Researcher: The target is a bacterial DUF1659 domain-containing protein: MAVVEKDKNTQILYKVQTGTSAGDNSPTYSTRTLSNISPDITTADALELGQAVGSLQKFPLGSVYLRNTVEVVAGE

The starting antibody Fv, with each chain numbered sequentially: VH: EVQLVESGGGLVQPGGSLRLSCATSGFTYSLLFMSWVRQPPGKALEWLGFILQTPRISTTEYSASVKGRFSISRDNSQSILYLQMNTLRAEDSATYYCARAQPRQPALGYWGQGTSVTVSS VL: DIVMTQSPSSLAVSAGEKVTMSCKSSQSFLYDDGIDDYLAWYQQKPGQSPKLLIYWDDERASGVPDRFTGSGSGTDFTLTINGVQAEDLAVYYCKQEFGSHTFGGGTKLELK

Folding the sequences together gives this model.
């Protein structure tokens, strides 16, 4: 019985700096999500889109992530 | 300067399809964040969906009321935004606006004049 | 879907008076940072397309007179017009800007 992936869901996560730590003044981030991303997106295009969405809000942009989620099921 | 002009509205039967156009001009930046918004006669504004487009990629989101029936696309060579409306119902009768976000923030700073859609037998 | 509730649905005031209208969202927070989506206010005069007044909760759009003030955060937001003028006759809509995109039902402003 082979194991297969199905129903791949792709998201872009982007961090935005919403505060600083009281203890050492290091930045603290919140994670925001852009959903319904093509599963064929390249990492270069994902970064470009994350930076574009990050520029549409007032908090400084942190890291951009590409998250893929798949259901793993028994193949037939 | 930025201009948005909707067209393609009209009378259509229930179950029918209609494609609206939004001609855009005067924008100079690579990020496009545009929405379709409708307003039934005498009623509130209703957001339908957006397209967010960079030079290399685009993504769309839709309101639950139209997801699966409406789709947003763009013709890059002609600066035209489309709203394809399928499986139309009487409650889809409204004035349809296209709107564009201001640079560097998502609020809809630019609006077209609207085009009227009537879904009636 | 998030519901945006505006109140009152309509109001009438004399020119020069202060007007306050409310916008409430049905959910407390949309993001893990404890902040709802940023709010915008739109003005729609009779027979016209909507016009952006306020974005990011309290920032006036270009050309908007300083008598218009946005305030509030979280789920509770307020638009204030300090010294209403005849050209302010319109329906005012709130909208969350990015996370939900939901418009409120509107507040109609009339002059006595």
């Amino acid at each position: 019985m082979a194991v297969v992936e199905k129903d791949k869901n792709t998201q872009i996560l982007y961090k935005v700096q919403t505060g600083t730590s009281a203890g050492d003044n290091s930045p603290t981030y919140s994670t925001r999500t852009l959903s319904n991303i093509s599963p064929d997106i390249t990492t270069a295009d994902a970064l470009e889109l994350g930076q574009a969405v990050g520029s549409l809000q007032k908090f400084p942009l942190g890291s951009v992530y590409l998250r893929n989620t798949v259901e793993v099921v028994a193949g037939e | 300067e930025v201009q948005l002009v909707e067209s393609g509205g009209g009378l259509v039967q229930p179950g029918g399809s209609l494609r609206l156009s939004c001609a855009t001009s005067g924008f100079t930046y690579s990020l496009l964040f545009m929405s379709w918004v409708r307003q039934p006669p005498g009623k509130a504004l209703e957001w339908l969906g957006f397209i967010l487009q960079t030079p290399r990629i685009s993504t769309t989101e839709y309101s639950a009321s139209v997801k699966g029936r409406f789709s947003i696309s763009r013709d890059n060579s002609q600066s035209i935004l489309y709203l394809q409306m399928n499986t139309l119902r009487a409650e889809d009768s409204a004035t349809y606006y296209c709107a564009r976000a201001q640079p560097r923030q998502p609020a809809l700073g630019y609006w077209g004049q609207g085009t009227s859609v009537t879904v009636s037998s | 879907d998030i519901v945006m509730t505006q109140s009152p649905s309509s109001l009438a005031v004399s020119a020069g008076e202060k007007v306050t209208m409310s916008c409430k969202s049905s959910q407390s927070f949309l993001y893990d940072d404890g902040i709802d989506d940023y709010l915008a206010w739109y003005q729609q005069k009779p027979g016209q397309s909507p016009k952006l007044l306020i974005y990011w909760d309290d920032e006036r759009a270009s050309g908007v007179p300083d008598r218009f003030t946005g305030s509030g955060s979280g789920t509770d937001f307020t638009l204030t017009i300090n010294g209403v003028q005849a050209e302010d006759l319109a329906v005012y809509y709130c909208k969350q800007e990015f996370g939900s995109h939901t418009f409120g039902g509107g507040t109609k402003l009339e002059l006595k």

Modeller: All structures and binding effects here are computed predictions, not experimental measurements.

Researcher: What happens with heavy F33Y in CDR-H1 and heavy L52W in CDR-H2?

Modeller: Predicted affinity is lower. Heavy F33 originally rests against target L56, and heavy L52 against target L49, V53 and L56. The variant has no reliable pose. Added bulk may crowd this hydrophobic helix face, though either substitution could be responsible.

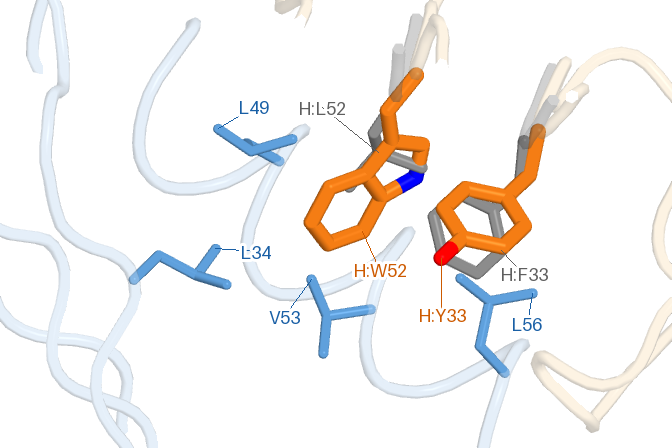
Heavy L52W and F33Y near target L34, L49, V53 and L56, with old side chains gray, new ones orange and target residues blue. In every panel, a dashed line is a polar contact in that particular model; the text follows the consensus of the predictions, so the two can differ.

Researcher: And heavy T54I in CDR-H2 with heavy R104K in CDR-H3?

Modeller: Predicted affinity is about the same. Isoleucine keeps threonine's contact with target E48 and L49 but cannot hydrogen-bond to E48. Heavy T59 gains a bond to the target N36 backbone, perhaps compensating. Lysine, like arginine, only grazes target S55 and L56.

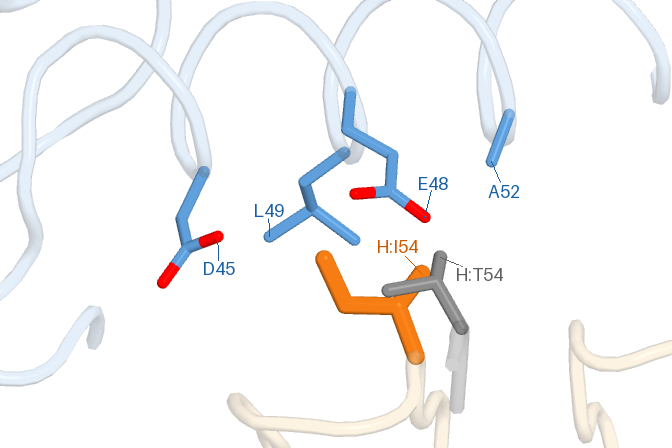
Heavy T54I beside target D45, E48, L49 and A52.

Researcher: What about heavy T54N with light Y38W in CDR-L1?

Modeller: This pair gives lower predicted affinity. Heavy T54 bonds to target E48 and light Y38 lies against target K58 beforehand, but the new pose is too uncertain to show what replaces those contacts.

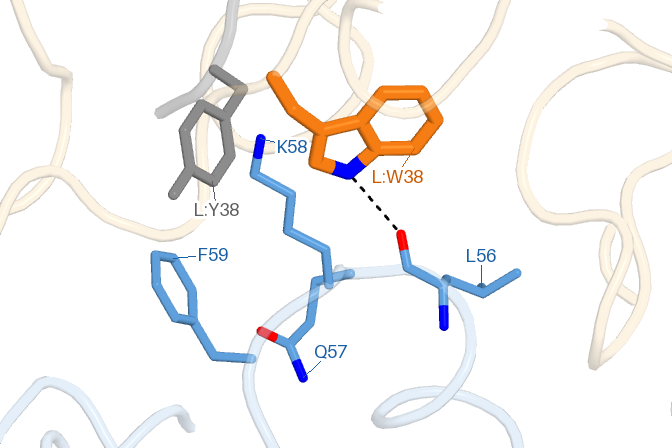
Light Y38W near target L56, Q57, K58 and F59.

Researcher: Suppose CDR-H2 takes heavy L52G and T59V.

Modeller: Predicted affinity falls, with no dependable pose. Both original residues touch target L49. Glycine removes the leucine side chain and valine removes threonine's hydroxyl, so lost hydrophobic cover is one possible cause.

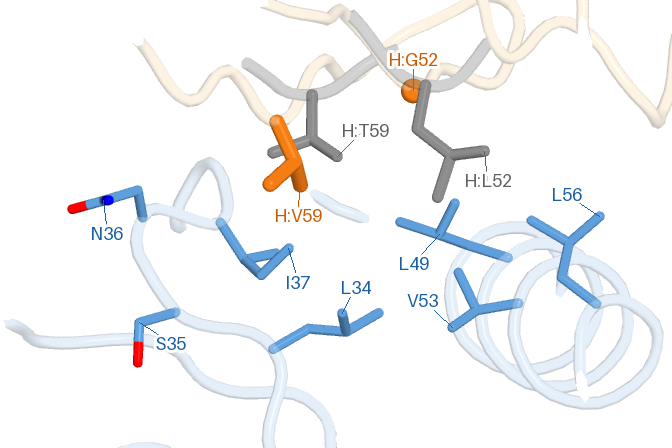
Heavy T59V and L52G near target N36, I37, L49, V53 and L56.

Researcher: How do light D32V and D33S in CDR-L1 fare?

Modeller: They leave predicted affinity essentially unchanged. Light 33 gives up its salt bridge to target R32, and light 32 loses its faint contact with the target. The pose shifts: heavy R104 bonds to the backbone of target S55 and Q57, while heavy L52 leaves L49 and V53. The gains may balance the losses. The starting design remains the current lead.

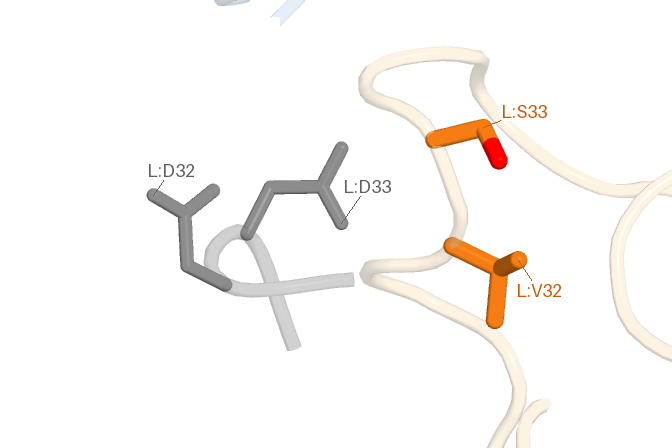
Light D33S and D32V, with the old binder laid onto the new pose and no target residue close enough to draw.

Researcher: What does heavy P106M in CDR-H3 do alone?

Modeller: Predicted affinity is much higher, making this the current lead. Proline only brushes target L56, whereas methionine settles against it and forms a backbone-to-backbone hydrogen bond with it. A flexible hydrophobic side chain probably suits that leucine, and replacing proline also frees a backbone NH. The gain comes despite heavy L52 losing target L49 and light F98 losing V53.

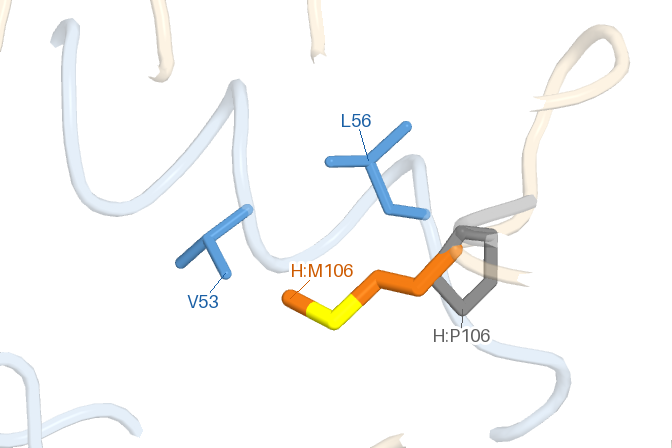
Heavy P106M beside target V53 and L56.

Researcher: On that background, what about heavy L52W with light D36R in CDR-L1?

Modeller: Predicted affinity is far lower, and no credible pose emerges. In the current lead, heavy L52 touches target V53, while light D36 has no consistent partner. Tryptophan may again be too large, but the charge reversal could also contribute.

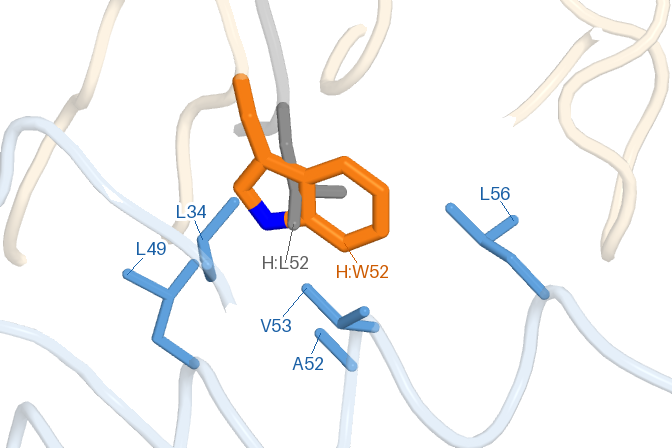
Heavy L52W near target L34, L49, A52, V53 and L56.

Researcher: And heavy I57V in CDR-H2 with light E59D in CDR-L2?

Modeller: Predicted affinity is higher, and both substitutions join the current lead. The smaller valine keeps target D45 and L49 but trades I41 for E48, and heavy L52 regains L49. Light 59 stays clear of the target. The loop may sit better on the helix, although neither substitution is isolated.

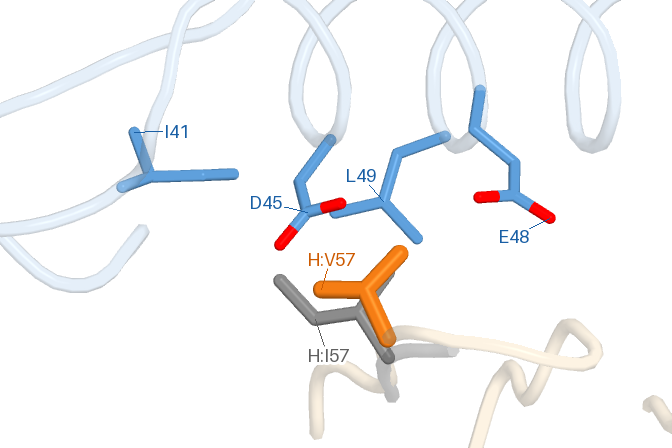
Heavy I57V beside target I41, D45, E48 and L49.

Researcher: What follows from heavy R56N in CDR-H2 and light D33W?

Modeller: The result is lower predicted affinity. Arginine forms salt bridges with target D45 and E48, while neutral asparagine hydrogen-bonds to E48 alone. Tryptophan replaces aspartate's hydrogen bonds to target T18 and S30 with contact against T31. Lost charge pairing is a plausible cause, but both sites change.

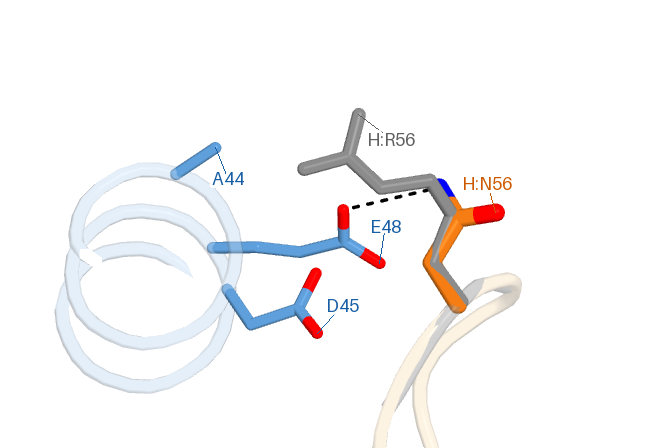
Heavy R56N near target A44, D45 and E48.

Researcher: How about heavy L52T with heavy R56G?

Modeller: Predicted affinity drops sharply, and the pose is unresolved. Threonine is shorter and more polar than the leucine covering target L49, A52 and V53, and glycine cannot pair with D45 or E48. Hydrophobic and ionic anchoring probably weaken together.

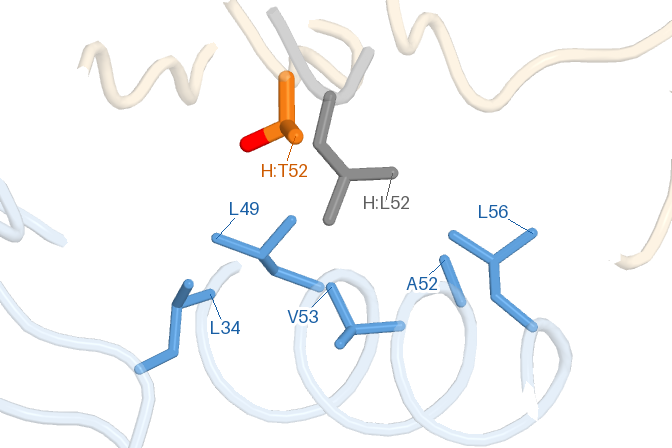
Heavy L52T near target L34, L49, A52, V53 and L56.

Researcher: What about heavy P55A in CDR-H2 and light W56Y in CDR-L2?

Modeller: Predicted affinity is lower. Proline only skims target E48, whereas alanine's backbone bonds to it. Tyrosine retains tryptophan's contact with target K58 and adds a bond to its backbone. However, heavy L31 loses target L56, heavy L52 loses V53, and heavy framework E61 loses its bond to N36. Those losses may outweigh the new bonds.

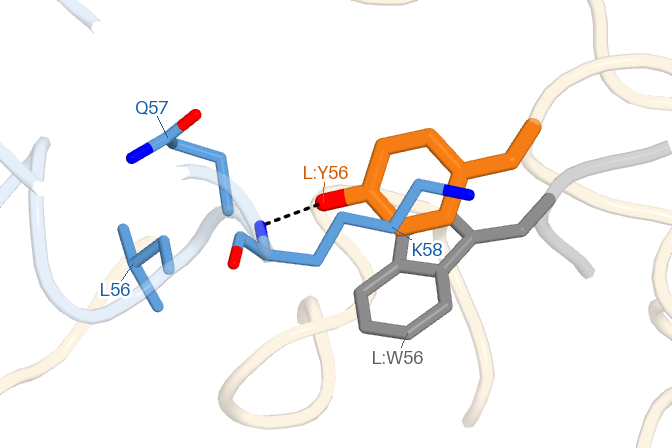
Light W56Y beside target L56, Q57 and K58.

Researcher: And light D32P with light Y38F?

Modeller: Together they lower predicted affinity. Proline loses aspartate's hydrogen bonds to target S30 and the T31 backbone. Phenylalanine keeps target K58 and adds F59, but lacks tyrosine's hydroxyl. Lost polar groups or a stiffer CDR-L1 could be responsible.

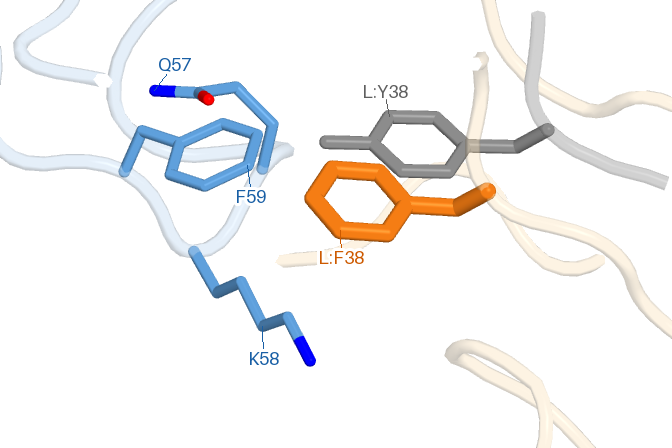
Light Y38F near target Q57, K58 and F59.

Researcher: What of heavy L31I in CDR-H1 with heavy R104L?

Modeller: Predicted affinity holds roughly level, so the current lead stays. Isoleucine keeps target A52 but loses L56. Heavy 104 remains on the fringe of target S55, L56 and Q57. As with lysine earlier, its side chain seems to matter little.

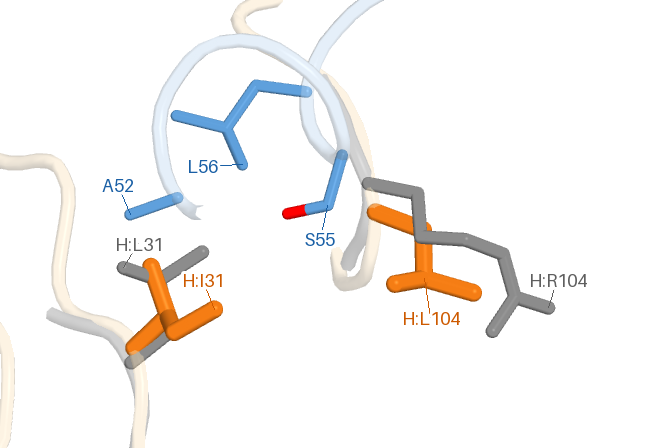
Heavy L31I and R104L near target A52, S55 and L56.

Researcher: What does heavy F33G do by itself?

Modeller: It makes predicted affinity much lower. The ring's contact with target L56 disappears, and heavy L52 also loses L49. As a lone substitution, this suggests that the phenylalanine covers the leucine and supports the neighbouring fit.

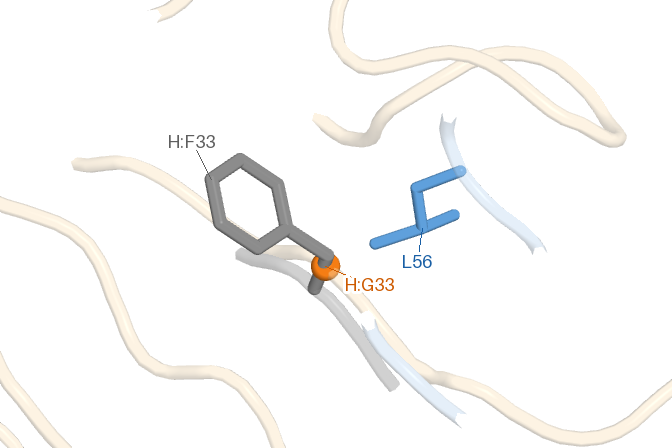
Heavy F33G beside target L56.

Researcher: How about light D36A with light F98K in CDR-L3?

Modeller: Predicted affinity rises, and this variant becomes the current lead. Phenylalanine's contact with target Q57 goes, and neither new residue consistently touches the target. Light Y38 now lies against target R32 and hydrogen-bonds to it, while light Y31 loses R32 and light D32 loses S30 and T31. The benefit may be indirect, and the contacts do not reveal which substitution supplies it.

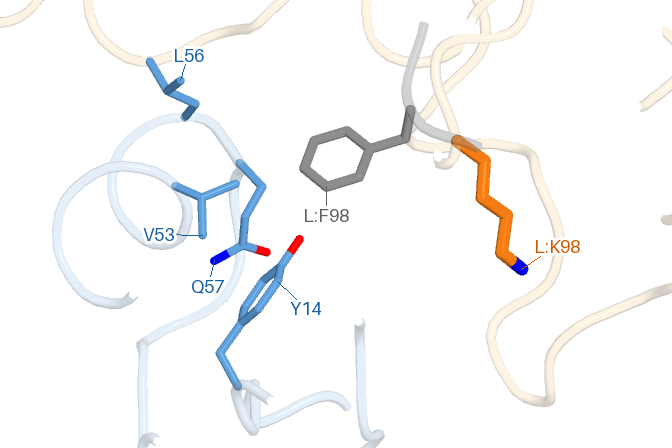
Light F98K near target Y14, V53, L56 and Q57.

Researcher: And heavy L31K with heavy V57P?

Modeller: Predicted affinity is far lower, with no trustworthy pose. Lysine puts a charge where leucine meets target A52 and L56. Proline may distort the loop where valine meets target D45, E48 and L49. Either could disrupt the fit.

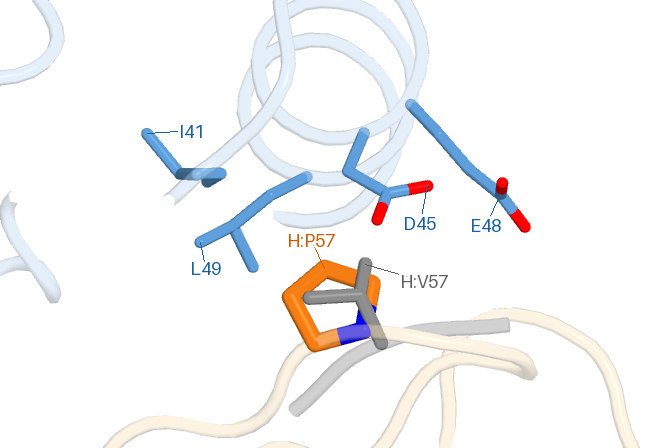
Heavy V57P near target I41, D45, E48 and L49.

Researcher: Which design is best overall?

Modeller: The current lead, carrying heavy I57V and P106M with light D36A, E59D and F98K. Its predicted affinity is much higher than the starting design's, and its interface is modelled with moderate confidence.

Its sequence is: VH: EVQLVESGGGLVQPGGSLRLSCATSGFTYSLLFMSWVRQPPGKALEWLGFILQTPRVSTTEYSASVKGRFSISRDNSQSILYLQMNTLRAEDSATYYCARAQPRQMALGYWGQGTSVTVSS VL: DIVMTQSPSSLAVSAGEKVTMSCKSSQSFLYDDGIADYLAWYQQKPGQSPKLLIYWDDDRASGVPDRFTGSGSGTDFTLTINGVQAEDLAVYYCKQEKGSHTFGGGTKLELK

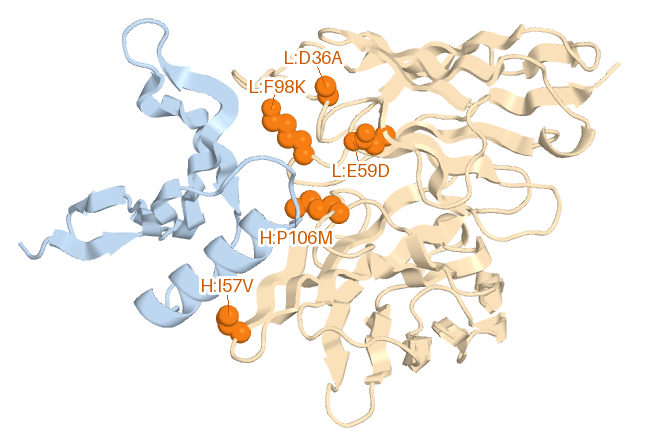
The final complex, with the target pale blue, the binder pale orange and side chains that differ from the start as orange spheres.

Researcher: What does this target want from a binder?

Modeller: The predictions favor hydrophobic cover over target L49, A52, V53 and L56. Heavy F33 and M106, both against L56, have the clearest support, since each is probed alone. Paired substitutions suggest leucine at heavy 52, an aliphatic residue at heavy 31 and valine at heavy 57.

Around that patch, they favor complementary polar groups. Heavy R56 pairs with target D45 and E48, and heavy E61 bonds to N36. Light D33, D37 and Y38 engage target R32, while light W56 rests against Q57 and K58. Heavy 104 appears tolerant.

The predictions argue against stripping the ring from heavy 33. More tentatively, they disfavor enlarging or shrinking heavy 52, removing the charge at heavy 56, replacing light Y38, or placing lysine at heavy 31 or proline at heavy 57. Extra hydrogen bonds alone do not ensure higher predicted affinity.